# Shaping a nanobody to an NAD(P)-binding domain

How can a nanobody cover a patch of greasy side chains while accommodating the polar groups and exposed backbone scattered among them? That is the problem posed by this site on an NAD(P)-binding domain-containing protein from Burkholderiales. All structures and binding effects described here are computed; none is measured.

Target sequence: MKIGIIGTGNIGGALARKLSAAGHDVRVANSSGTEGARAFAREIGAEPTDVHGAVASVNVIILAIPLPAMRELPAHLFD

Starting nanobody: QVQLVESGGGLVQAGGSLRLSCAASGFISRLSIIYWYRQAPGKEREWVAAIDLLFGLTEYADSVKGRFTISRDNAKNTVYLQMNSLKPEDTAVYYCYVYQRREYWGQGTQVTVSA

Predicted complex (target, then binder):
């Protein structure tokens, strides 16, 4: 299953780790863009991406960020 | 369609406890994360706690850590917020929230903590 996760904090990071270990195709994005997510993604065997890559052509999108950070997401991201 | 309905709010003296419920109707994915937020009069809405429905991982705002506990009962499609050692500054309308293709908010439940 292709899973996009926005947010690599406590819950988001733990979900990404557990779902990747279970063999899902996990993409992770955080506020620092693709480069900021790279070290964490490499550690857990996930694909680092920006928020656009986390929502593009995935089966499930998990938003693991608080409300104020969601308002800073690009317009039309989920179109 | 998802609907969230909070309950369990009320008036309580400082040091007391309340348990809030967030009952969900409609389909909720087990990959969803349920949040509690609160809003005091004249203030911005602030995050309180979160739980993921799949593994039950939790996270808390610093202001409530050690006093509040979030939990879930997937069979009942319900998330709970146990609030202990309540303080007047916990007075607020409490909302549950989920993002699943779009935002869903409950209508809120009032919690009032008197000195």

Residues are numbered sequentially along each chain, without an antibody numbering scheme. Each round makes replacements in the reference, the best nanobody so far.

## 1. I51S + Y99N

The binder's I51, in CDR2, only grazes target I11, while Y99, in CDR3, rests against target L63 and F78. Predicted binding is essentially unchanged, and the reference stays. S51 remains peripheral, and N99 trades F78 for M70. Elsewhere, binder F55 reaches target L19, binder Y97 shifts from M70 to L67, and binder Y35 loses its hydrogen bond to the I65 backbone. These gains and losses may cancel.

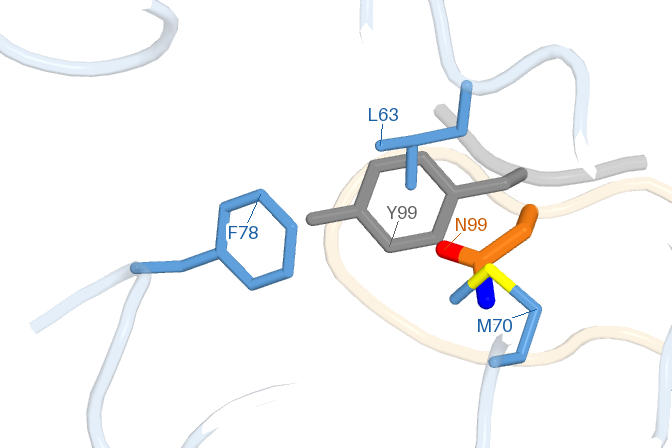
Y99N beside target L63, M70 and F78, with the old side chain gray, the new one orange and target residues blue. The close-ups each come from a single predicted structure, whose polar contacts are dashed; the text follows the consensus of the predictions, so the two can differ.

## 2. I33F + F55W

In CDR1, I33 sits among target I11, L15, I62 and A64; in CDR2, F55 lies against target L15 and K18. The pair is predicted to bind far worse and cannot be placed reliably. Both side chains grow, so crowding is plausible at either position.

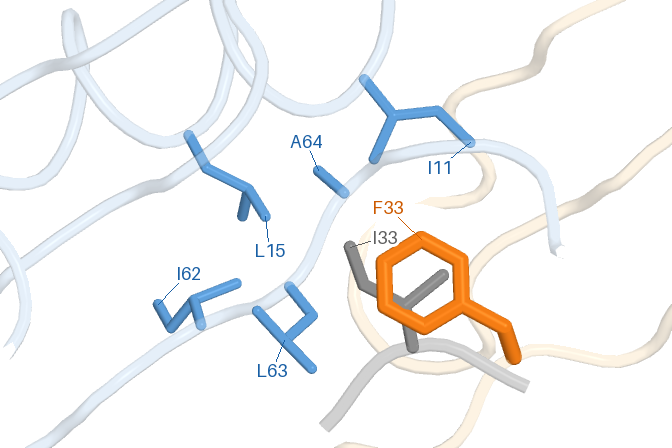
I33F with target I11, L15, I62, L63 and A64.

## 3. F55V + Y99R

These replacements remove the rings that meet target L15 and K18 (from F55) and L63 and F78 (from Y99). The modelled interaction gets weaker, and its geometry is uncertain. Valine may cover too little, or arginine's charge may suit its oily neighbours poorly.

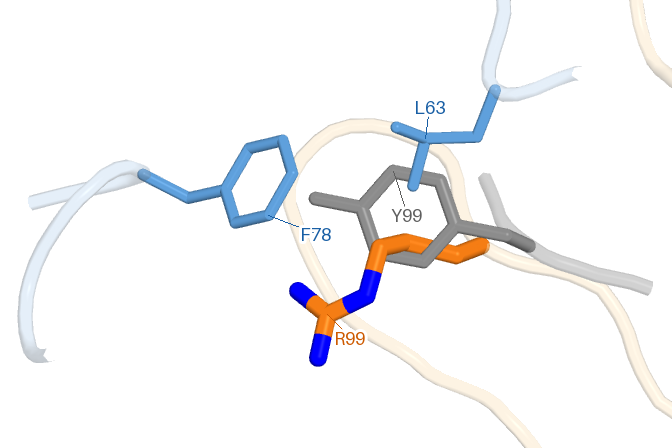
Y99R near target L63 and F78.

## 4. F55I + Y97M

F55 contacts target L15 and K18, and Y97, in CDR3, contacts target M70. Modelled binding holds level, so neither replacement is kept. I55 retains its partners and adds A14, while M97 still meets M70. Binder D52 also reaches I11, and binder L54 reaches L15 and K18. Neither ring appears essential, yet the added contacts bring no net benefit.

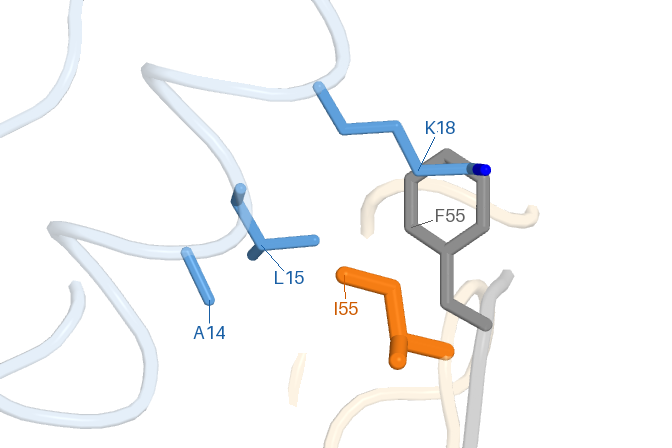
F55I alongside target A14, L15 and K18.

## 5. I51W + Y99F

I51 lies at the fringe of target I11, and Y99 leans on target L63 and F78. The prediction shows no real change, leaving the reference in place. W51 is still marginal and F99 keeps the same partners, although binder Y35 loses its bond to the I65 backbone. The hydroxyl of Y99 seems dispensable, and position 51 seems indifferent to size.

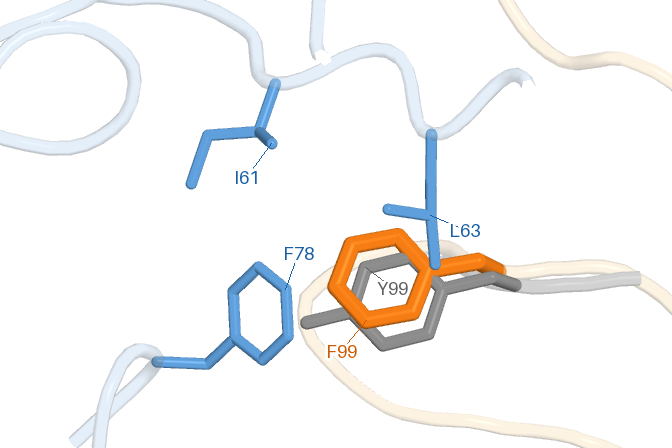
Y99F with target I61, L63 and F78.

## 6. E59K

E59, in CDR2, hydrogen-bonds to target N10 and lies against N10 and I11. With lysine here, the modelled interaction gets much weaker and no dependable arrangement emerges. These target residues begin a helix, an end that generally favors nearby negative charge, which could explain the cost of reversing it.

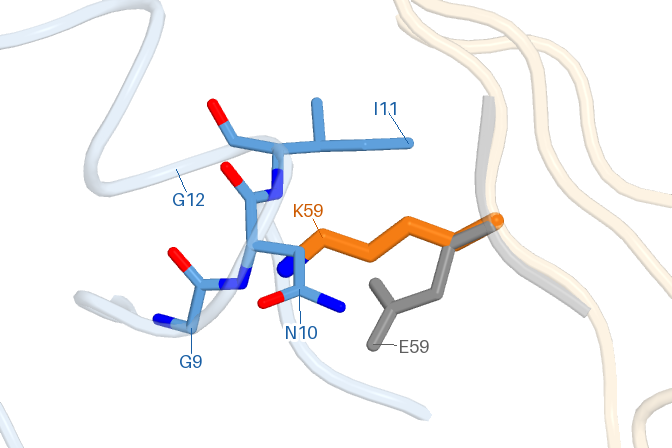
E59K overlaid on the reference pose, near target G9, N10, I11 and G12.

## 7. L31D + Y99K

L31, in CDR1, nestles against target L19, V60 and I62, while Y99 covers target L63 and F78. This variant is predicted to bind far worse, with no trustworthy placement. Each replacement brings charge to a hydrocarbon surface, where shedding water is costly, so either could be responsible.

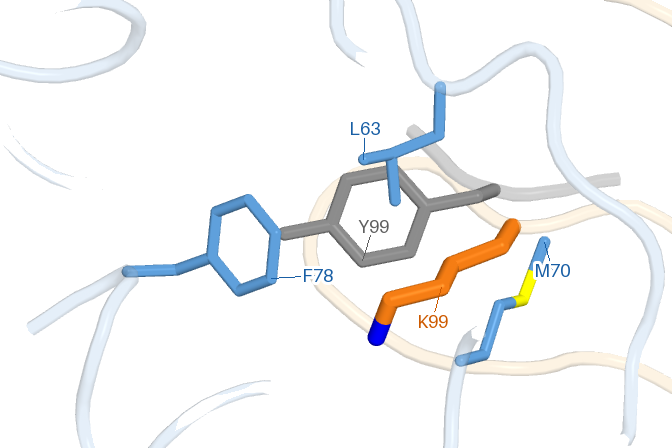
Y99K beside target L63, M70 and F78.

## 8. F55L + L57N

Binder F55 and L57 share a target helix, the first touching L15 and K18 and the second A14 and K18. Predicted binding weakens sharply, and the model cannot settle on a position. Since isoleucine is tolerated at 55 in round 4, polar N57 is the likelier culprit, though leucine's different shape may also matter.

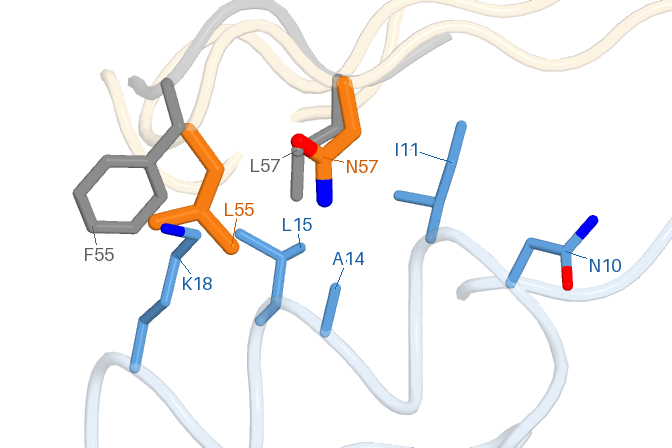
F55L + L57N overlaid on the reference pose, with target N10, I11, A14, L15 and K18.

## 9. D52L

D52, in CDR2, sits against target L15. The leucine variant is predicted to bind worse, and its placement is doubtful. The contacts do not explain this, since leucine should suit a greasy neighbour. Perhaps the carboxylate helps support the loop.

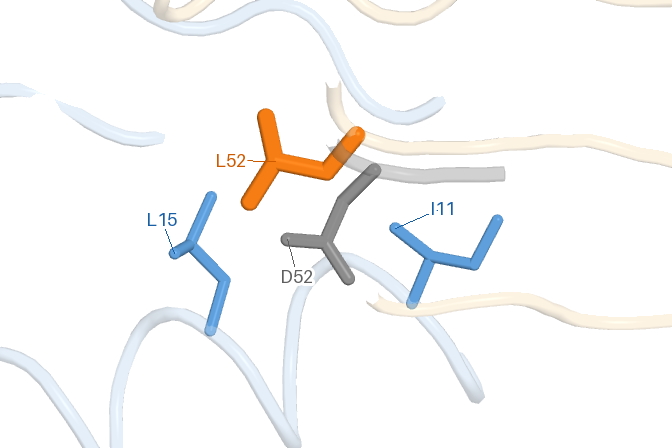
D52L next to target I11 and L15.

## 10. L31M + I33K

Together, L31 (against target L19, V60 and I62) and I33 (against I11, L15, I62 and A64) span a continuous hydrophobic surface. The modelled interaction becomes far weaker, without a credible complex. Burying lysine is the more obvious liability, but methionine is not tested alone.

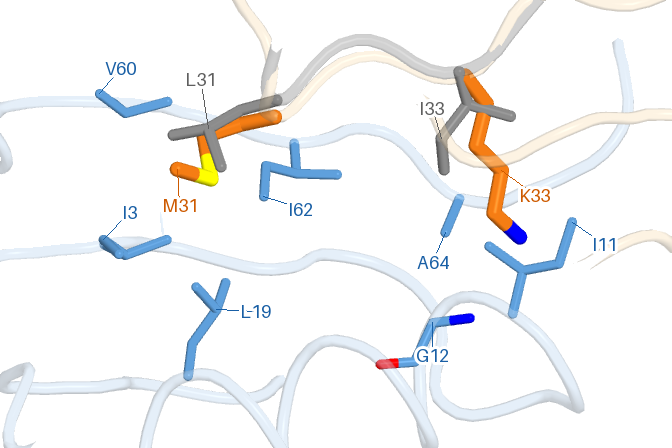
L31M + I33K overlaid on the reference pose, among target I3, I11, G12, L19, V60, I62 and A64.

## 11. I33V

Valine trims a carbon from I33, which touches target I11, L15, I62 and A64. The variant is predicted to bind about as well, and I33 stays. V33 retains only I11, so a smaller branched hydrocarbon appears acceptable even with less contact.

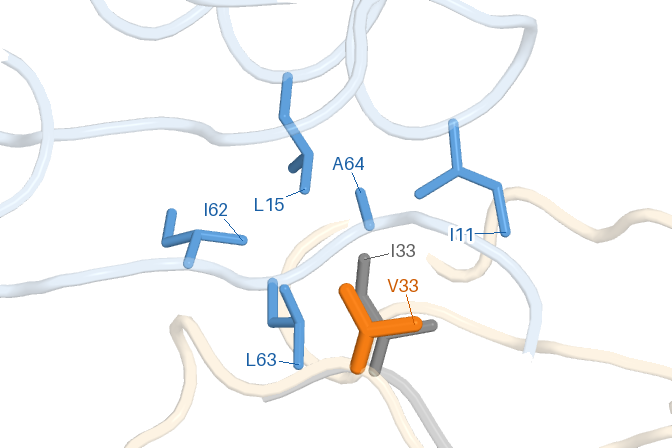
I33V with target I11, L15, I62, L63 and A64.

## 12. Y99W

Tryptophan replaces the tyrosine lying on target L63 and F78. The modelled interaction gets much stronger, and this becomes the reference. W99 keeps both partners and extends to target I61, although binder Y35 loses its bond to the I65 backbone and binder Y97 leaves M70. The broader ring probably covers hydrophobic surface that the other side chains tried here leave open.

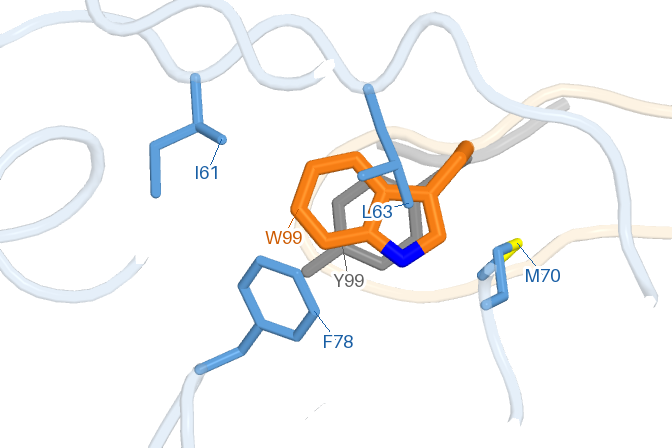
Y99W among target I61, L63, M70 and F78.

## 13. D52E + T58V

In CDR2, D52 touches target L15, and T58 only brushes target I11. The pair is predicted to bind better, and both are carried forward. E52 now meets I11 as well as L15, while V58 stays at the margin. Glutamate may add reach while keeping the carboxylate that leucine lacks, though valine could share the credit.

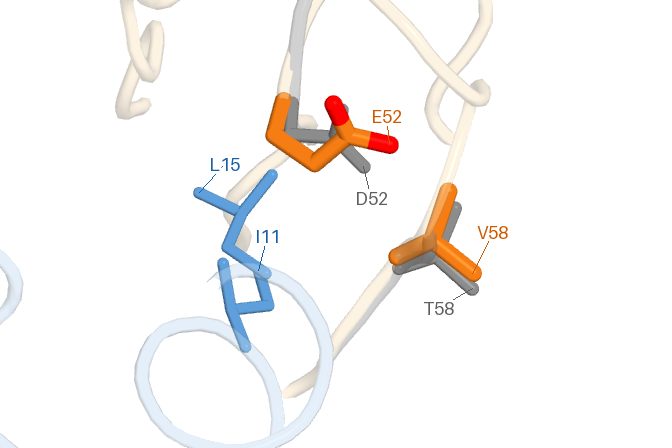
D52E + T58V near target I11 and L15.

## 14. I33H

Histidine takes the place of I33 amid target I11, L15, I62 and A64. Predicted binding falls steeply, and the complex cannot be modelled with confidence. A polar ring probably fits this spot badly, consistent with the results for phenylalanine and lysine and the tolerance of valine.

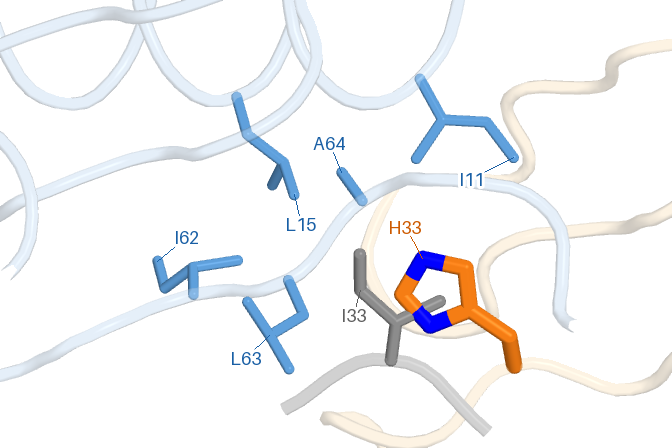
I33H surrounded by target I11, L15, I62, L63 and A64.

## 15. Y35W

In the reference, Y35 of CDR1 hydrogen-bonds to the backbone of target L63. With tryptophan, the modelled interaction gets stronger, and W35 joins the reference. The hydrogen bond disappears, but the new ring lies along target A64, I65 and P66, and binder framework residue W47 also meets P66. Broad contact with this loop seems to outweigh the lost bond.

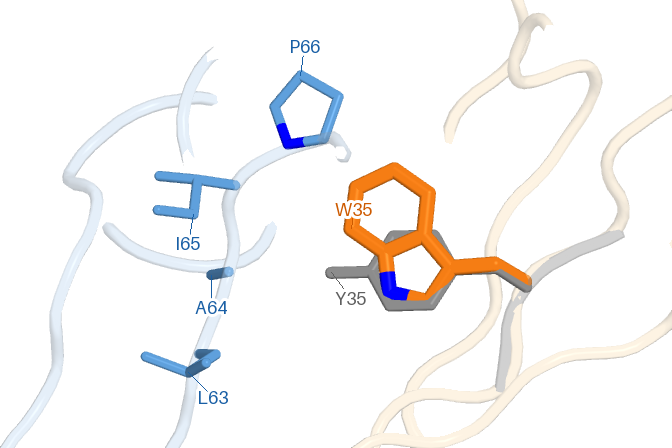
Y35W beside target L63, A64, I65 and P66.

## 16. L57M + Y97F

L57 touches target A14 and K18, while Y97 now rests on target L67. This variant is predicted to bind better and becomes the reference. M57 adds L15 to its partners, F97 moves to M70, and binder E103 forms a salt bridge with target R71. Closer hydrophobic fit and the new ion pair may both help, but the two replacements cannot be separated.

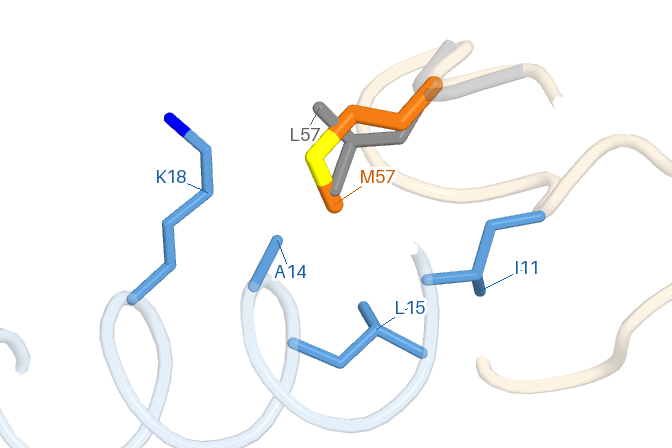
L57M with target I11, A14, L15 and K18.

## The resulting design

The best design carries Y35W + D52E + L57M + T58V + Y97F + Y99W. It is predicted to bind far better than the starting nanobody, and its interface is modelled with confidence.

Final nanobody: QVQLVESGGGLVQAGGSLRLSCAASGFISRLSIIWWYRQAPGKEREWVAAIELLFGMVEYADSVKGRFTISRDNAKNTVYLQMNSLKPEDTAVYYCFVWQRREYWGQGTQVTVSA

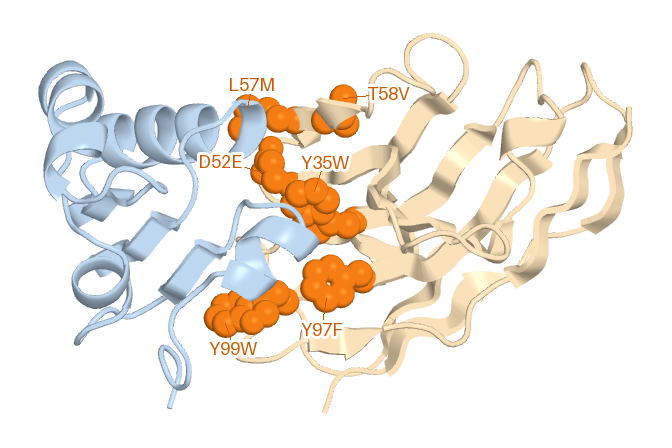
The whole complex, with the target pale blue, the binder pale orange and side chains that differ from the start as orange spheres.

## What this target wants

The predictions favor broad rings in specific places: binder W99 over target I61, L63 and F78, and binder W35 along target A64 to P66. In CDR1, they favor keeping L31 against target L19, V60 and I62, with a compact branched hydrocarbon at 33.

Along the target helix, they favor hydrophobic side chains at binder 55 and 57, such as F55 and M57, and acids at 52 and 59. Binder 51 appears to matter little. Around target L67, M70 and R71, the best model uses binder F97, W105, the E103 salt bridge and a hydrogen bond from Y37 to the L67 backbone.

The clearest things to avoid, each tested alone, are histidine at binder 33, leucine at 52 and lysine at 59. Paired replacements also caution, less decisively, against charge at 31, 33 or 99, bulky rings at 33 and a polar residue at 57.